Point mutants of a minibinder against a Chloroflexia cysteine methyltransferase

The target was a cysteine methyltransferase from Chloroflexia.

Target sequence, possibly a single domain of the protein: MEADSPYAAIYAVVSRIPPGRVCTYGRVAALAGLPGHARMVGYALHMLLPHSAVPWWRVINRAGRISNVYAADEQRARLQAEGVEVNDEYRIDLTRFLWDGDDDG

Starting binder sequence: MDPILRILREGRGLTIEDLAEIAERILREYGGLFSPRAVAWFRRQRDAFRRFAEELKNDPKDQREFVAGGMKVLARYHQEQLEAAARRR

Backbone model:
Amino acid sequence: MEADSPYAAIYAVVSRIPPGRVCTYGRVAALAGLPGHARMVGYALHMLLPHSAVPWWRVINRAGRISNVYAADEQRARLQAEGVEVNDEYRIDLTRFLWDGDDDG
Amino acid sequence: MDPILRILREGRGLTIEDLAEIAERILREYGGLFSPRAVAWFRRQRDAFRRFAEELKNDPKDQREFVAGGMKVLARYHQEQLEAAARRR
């Protein structure tokens, strides 16, 4: 469990993203209490073990694109397995798949 | 203890670029032993560490936090792959 990580708040937010939905790095950062720190979200997700339960693949950039050049094909495959449409240019329609967040907990 | 595990658990003053070099060393020394999924993961970490080293070069607090986390995750997965390889014998 990544509860003792310096990035625990980020992982908690990402873990709340439902299957079949996505969130942006900036929105994850804001929900984690770190507004303006979208890069920190990227760092935290790269720190995850490969078998982590944290659904890192549900986080994309604000343009609706998979920007994780290190694992883009795996991310697309995992999103597609959850019913998220991802085109050949790694784009996702945020109007259809963006998770609104759960600020009321 | 495995020499790479010793570096990752006991090393001091490591940089993000040192983590990239450790991942490269893991690939070179253990790439034929570890699973293809593990090899791909270590390659991705190496490449990410190289990029993050550049991005964080002027932010020493974030560098230290990143290195501490990176050492833990590399050590954990390296140990898991050593154990998995031992079970395949």

All structures and binding changes described here were predicted by computation, and none was observed in an experiment.

The first mutant, with lysine in place of the binder's Arg44, was predicted to bind about as well as the starting design, which served as the reference. On helix 3, the arginine had rested against target Tyr70, whereas the lysine lay against target His46. The charge was kept and one contact apparently made up for the other. The reference stayed as it was.

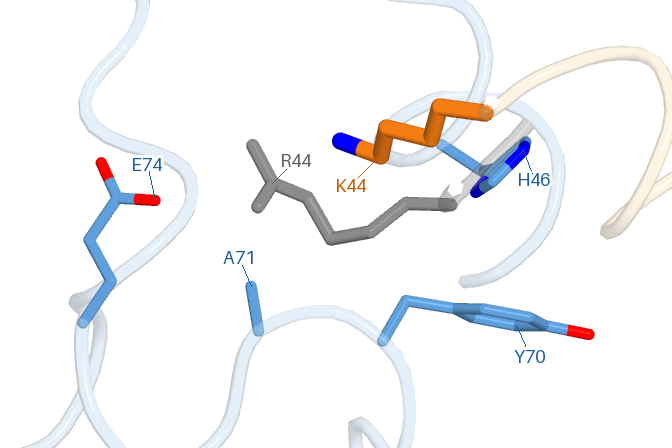
Lysine (orange) in place of binder Arg44 (gray), with target His46, Tyr70, Ala71 and Glu74 in blue. Each close-up shows one of several predicted models, with close polar atoms joined by dashes; only those that persist from model to model count as bonds in the text.

Were the binder to take on methionine in place of Val73, the calculation indicated, binding would improve. The valine on helix 4 had touched target Met47 and Leu49, and the longer, flexible methionine reached Leu48 as well, probably filling this hydrophobic patch more fully. Elsewhere, binder Arg37 gained a hydrogen bond to the backbone of target Pro50, and binder Asp62 settled against target Met40. This mutant became the reference.

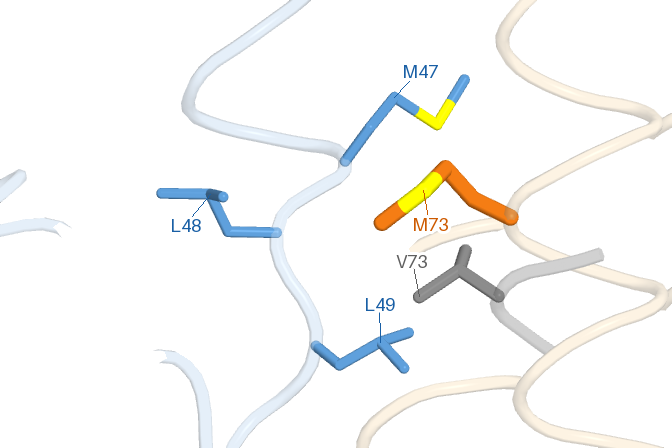
Methionine in place of binder Val73, with target Met47, Leu48 and Leu49.

With leucine in place of Asp62 on the binder, predicted affinity fell far below that of the reference. The aspartate on helix 4 had formed a salt bridge with target Arg39 and touched target Met40. The mutant could not be placed reliably on the target, plausibly because leucine, though similar in size, has no charge to pair with arginine. The aspartate was kept.

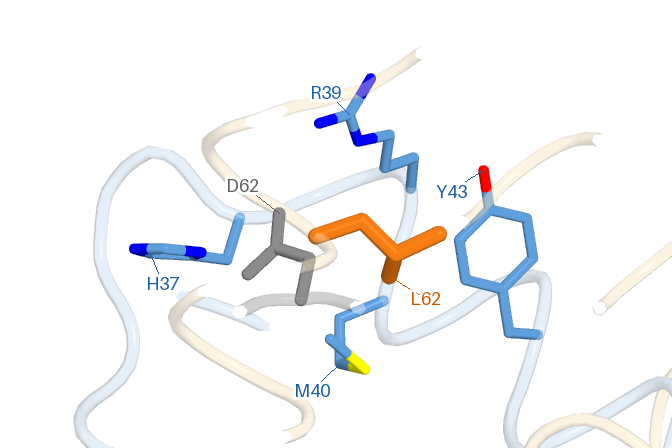
Leucine in place of binder Asp62, laid onto the earlier design's pose, with target His37, Arg39, Met40 and Tyr43.

The mutant with methionine in place of Glu55 was predicted to bind the target worse than the reference. The glutamate on helix 3 had made a hydrogen bond to target Tyr43, while the methionine only grazed target Arg39. Binder Asp62 also lost touch with target Met40. The tyrosine hydroxyl seemed to favor a polar partner here, and the mutation was dropped.

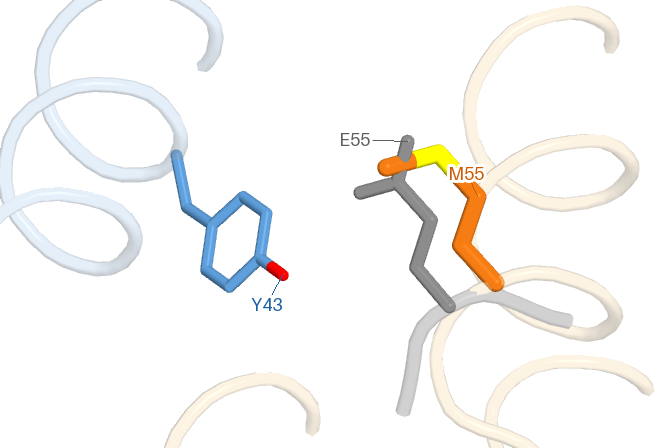
Methionine in place of binder Glu55, with target Tyr43.

Putting serine in place of Tyr77 resulted in a large loss of computed binding. The tyrosine on helix 4 had covered Leu49 and Pro50 in a target loop, and without it no dependable binding arrangement emerged. A small polar side chain presumably could not replace the broad face that the ring offered these nonpolar residues. The tyrosine stayed.

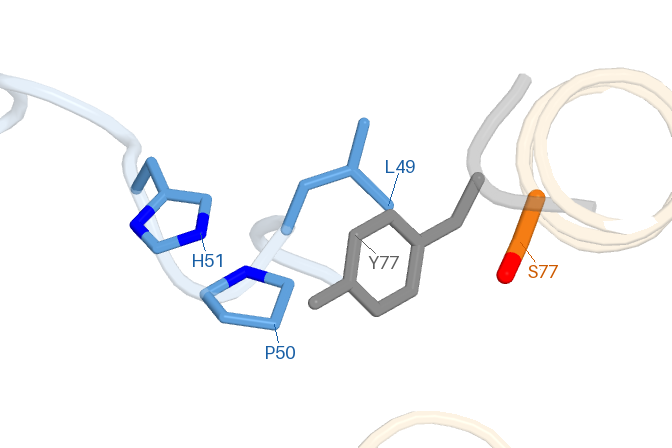
Serine in place of binder Tyr77, with target Leu49, Pro50 and His51.

With asparagine in place of Leu56, modelled affinity decreased relative to the reference. The leucine on helix 3 had leaned on target Tyr43. Asparagine still touched that ring and added hydrogen bonds to target Arg39 and Tyr43. However, binder Glu55 lost its bond to target Tyr43, and binder Asp62 lost both its salt bridge to target Arg39 and its contact with target Met40. The new bonds appeared to displace more useful interactions, and the leucine was retained.

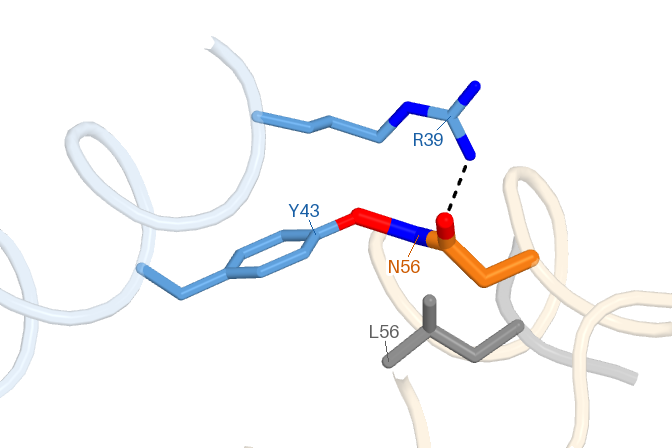
Asparagine in place of binder Leu56, with target Arg39 and Tyr43.

The mutant carrying methionine in place of the binder's Asp47 was expected to bind about the same as the reference. The aspartate on helix 3 had no lasting contact with the target, and the methionine reached target Tyr70. That gain may have been cancelled by the contacts lost between binder Arg37, Phe49 and Asp62 and target Pro50, Met47 and Met40, respectively. The mutation was not carried forward.

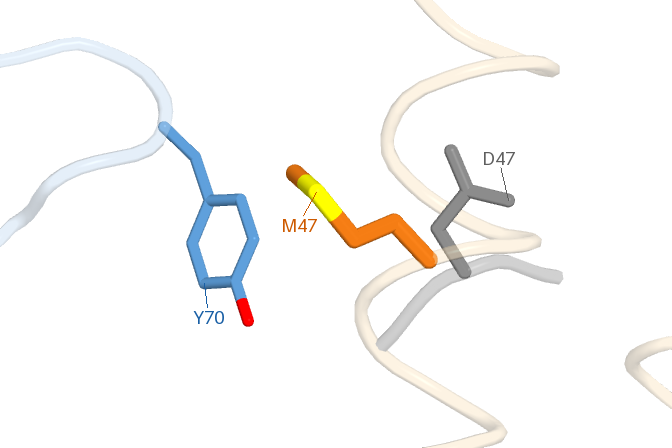
Methionine in place of binder Asp47, with target Tyr70.

Giving the binder leucine in place of Ala48 produced essentially no change in predicted binding. The alanine on helix 3 had touched target His46, and the larger leucine touched target Tyr70 too. Meanwhile the salt bridge from binder Asp62 to target Arg39 disappeared, perhaps offsetting the added nonpolar contact. The reference kept its alanine.

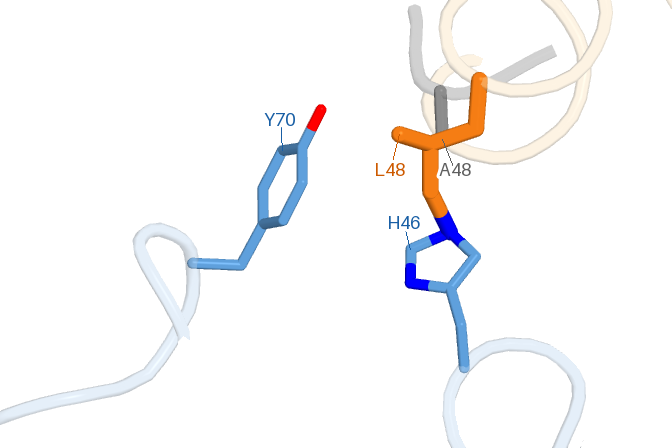
Leucine in place of binder Ala48, with target His46 and Tyr70.

With glutamate in place of Gln45, computed affinity dropped sharply relative to the reference. The glutamine on helix 3 had only brushed target His46 and Met47, yet the mutant had no well-defined position on the target. Such light contacts did not explain so large an effect. One possibility was that the site tolerated a neutral amide, which can donate hydrogen bonds, much better than a partly buried negative charge. The glutamine was kept.

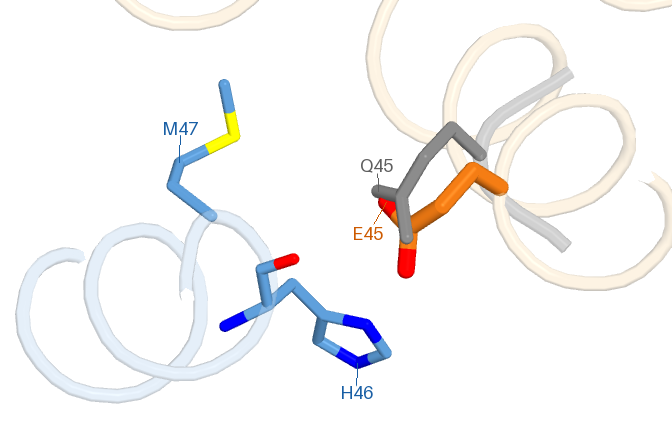
Glutamate in place of binder Gln45, with target His46 and Met47.

The mutant with valine in place of Phe52 was predicted to bind the target better. The phenylalanine on helix 3 had lain against target Tyr43 and His46. Valine kept only the tyrosine contact, and binder Phe49 also parted from target Met47. The contacts therefore did not account for the gain, although a compact side chain may have let the helix sit more comfortably. This mutant, which also carried Met73, became the reference.

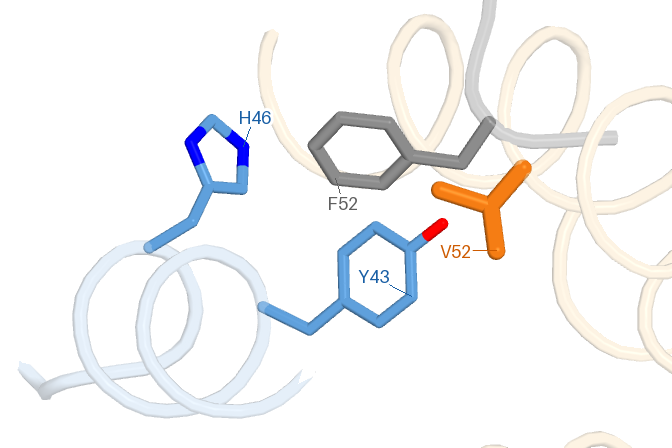
Valine in place of binder Phe52, with target Tyr43 and His46.

Were the binder to take on arginine in place of Tyr77, the prediction ran, the result would be a severe loss of binding. The tyrosine's contacts with target Leu49 and Pro50 gave way to a complex too uncertain to interpret. Long, charged arginine had now fared as poorly as small, polar serine, which suggested that this loop favored a flat, largely nonpolar partner. The mutation was discarded.

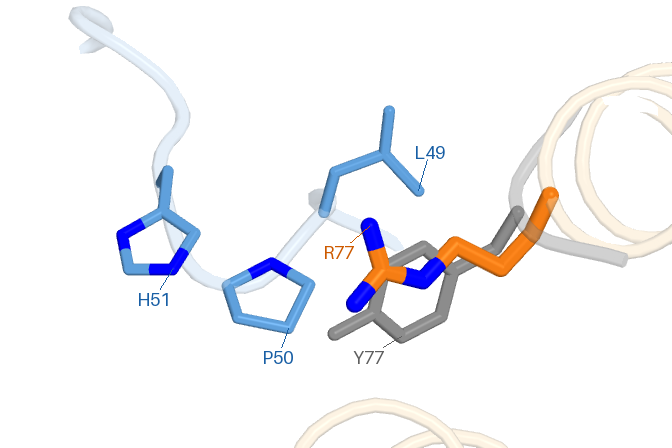
Arginine in place of binder Tyr77, with target Leu49, Pro50 and His51.

With tyrosine in place of Leu56, predicted affinity was lower than that of the reference. Where leucine had sat against target Tyr43, the new ring only skimmed target Arg39, Met40 and Tyr43. Binder Gln45 and Phe49 gained contact with target Met47, and binder Glu65 with target Met40, but binder Ala48 and Asp62 lost target His46 and Met40, respectively. Together with the asparagine mutant, this pointed to a preference for a medium-sized aliphatic side chain, and leucine stayed.

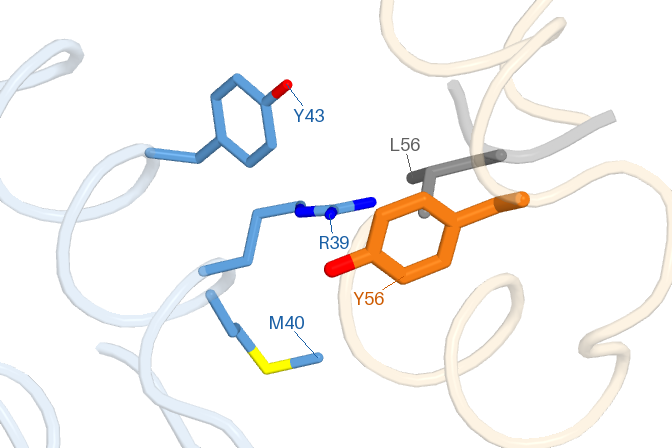
Tyrosine in place of binder Leu56, with target Arg39, Met40 and Tyr43.

The mutant with aspartate in place of Phe66 was computed to bind far worse than the reference. The phenylalanine on helix 4 had nestled against target Tyr43 and Met47, and no trustworthy placement was found for the mutant. The mutation probably removed a hydrophobic anchor while introducing a charge that would be costly to bury. It was not kept.

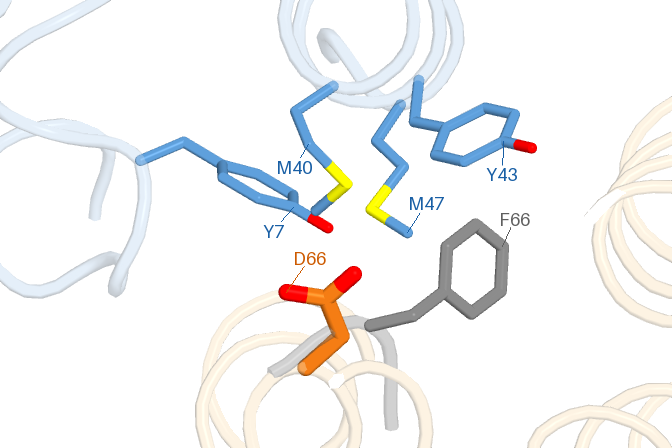
Aspartate in place of binder Phe66, laid onto the earlier design's pose, with target Tyr7, Met40, Tyr43 and Met47.

Putting valine in place of Asp62 led to a large loss of predicted binding. The aspartate had paired with target Arg39 and touched target Met40, but valine made no persistent contact. Binder Glu55 formed its own salt bridge to target Arg39, which evidently did not compensate. As with leucine earlier, the likely cause was the removal of a well-placed negative charge. The reference was unchanged.

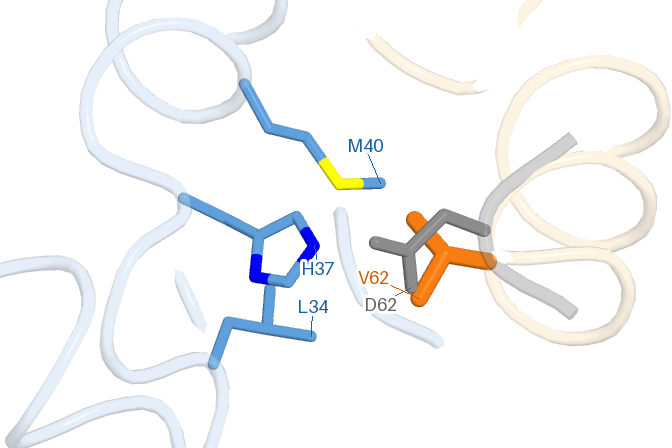
Valine in place of binder Asp62, with the old binder laid onto the new pose beside target Leu34, His37 and Met40.

With histidine in place of Gly69, modelled affinity rose far above that of the reference. The glycine on helix 4 had made only glancing contact with target Pro6 and Met47. The histidine ring fitted against target Tyr7, Tyr11 and Met47 and formed a hydrogen bond to Tyr11, while binder Glu65 gained contact with target Pro6. Histidine seemed to fill vacant space with a ring suited to both the aromatic and the polar character of tyrosine. Replacing glycine may also have steadied the helix. This mutant became the reference.

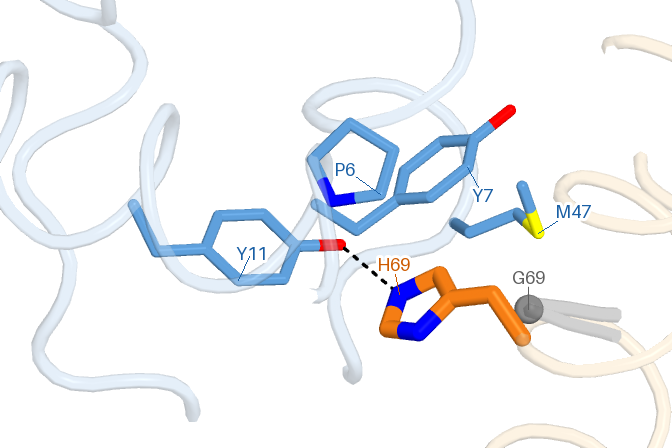
Histidine in place of binder Gly69, with target Pro6, Tyr7, Tyr11 and Met47.

The mutant with tyrosine in place of Arg76 was predicted to bind about as well as the reference. Both side chains lay against target Leu49 from helix 4, so the ring and the arginine's aliphatic stem may have done similar work. Binder Asp59 gained a salt bridge to target Arg39, while binder Arg44 lost a backbone hydrogen bond to target His46 and binder Met73 lost contact with target Leu48. The mutation was not adopted.

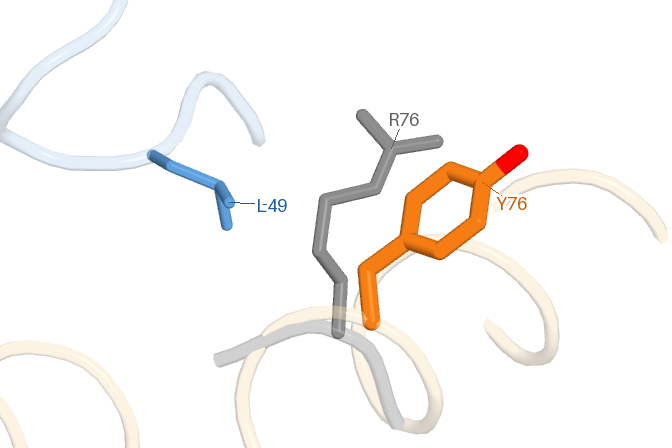
Tyrosine in place of binder Arg76, with target Leu49.

Giving the binder leucine in place of Trp41 brought a steep loss of computed binding. The tryptophan on helix 3 had covered target Leu49 and Pro50 and donated a hydrogen bond to the backbone of target Leu48. Leucine, smaller and without a side-chain donor, touched only Pro50. Binder Arg37 also lost its hold on that proline, hydrogen bond included, and binder Arg44 lost its backbone bond to target His46. The tryptophan appeared to support its neighbors' contacts as well as its own, and it was retained.

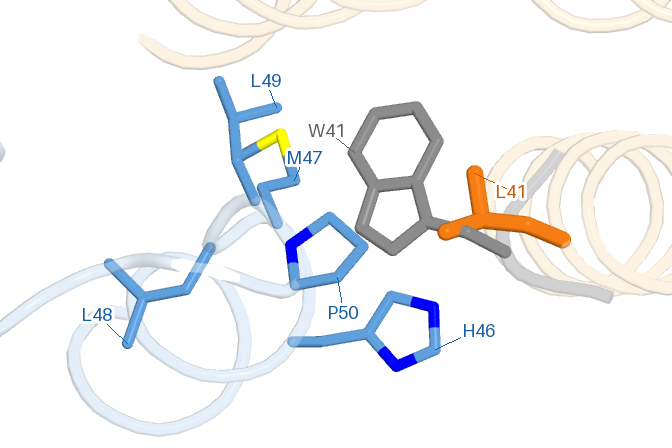
Leucine in place of binder Trp41, with target His46, Met47, Leu48, Leu49 and Pro50.

With tyrosine in place of Arg37, predicted affinity roughly matched the reference. The arginine on helix 3 had touched target Pro50 and hydrogen bonded to its backbone, whereas the tyrosine found no stable partner on the target. Those arginine contacts therefore seemed to contribute little. The reference stood.

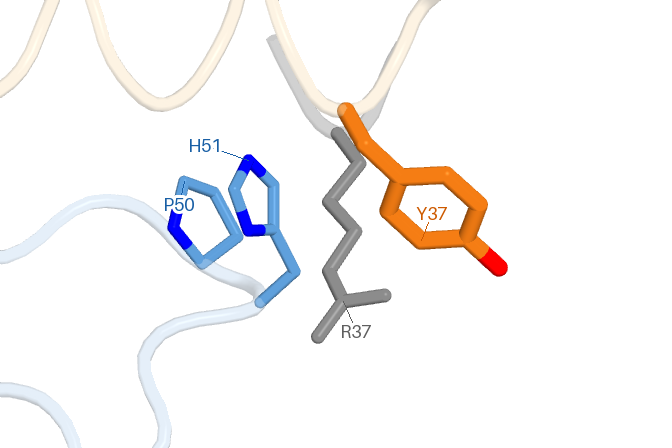
Tyrosine in place of binder Arg37, with target Pro50 and His51.

The best design overall carried methionine in place of Val73, valine in place of Phe52 and histidine in place of Gly69. It was predicted to bind far better than the starting design, and its interface was modelled with confidence.

Final binder sequence: MDPILRILREGRGLTIEDLAEIAERILREYGGLFSPRAVAWFRRQRDAFRRVAEELKNDPKDQREFVAHGMKMLARYHQEQLEAAARRR

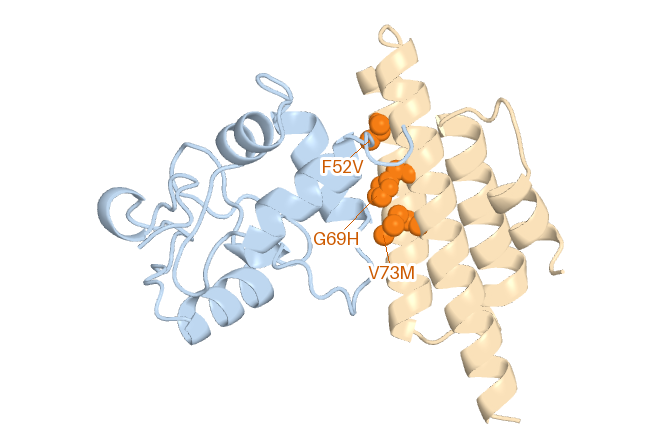
The whole final complex, with the target in pale blue, the binder in pale orange, and binder Val52, His69 and Met73 as orange spheres.

Taken together, the predictions favored a binder whose helices 3 and 4 covered the target's Tyr43 and its nonpolar stretch from Met47 to Pro50. Aromatic side chains appeared to carry much of this interface. Binder Trp41 and Tyr77 lay over target Leu49 and Pro50, with the tryptophan also bonding to the loop's backbone, and binder Phe66 met target Tyr43 and Met47. Around them, the preferred binder residues were a long hydrophobic methionine at 73, a histidine at 69 to reach target Tyr7 and Tyr11, and modest aliphatic side chains, valine at 52 and leucine at 56, against target Tyr43. The favored polar residues were aspartate at 62 near target Arg39, although that salt bridge was not a steady feature of the final model, glutamate at 55 to bond with target Tyr43, and neutral glutamine at 45, which in the final model bonded to the backbone of target His46.

The predictions argued against smaller or charged replacements for the binder's aromatic anchors, hydrophobic residues at 55 or 62, a negative charge at 45, and a polar amide or bulky ring at 56. Binder positions 37, 44, 47, 48 and 76 each tolerated the one alternative tried, without benefit. Added contacts alone did not ensure better predicted binding, particularly when existing interactions were lost along the way.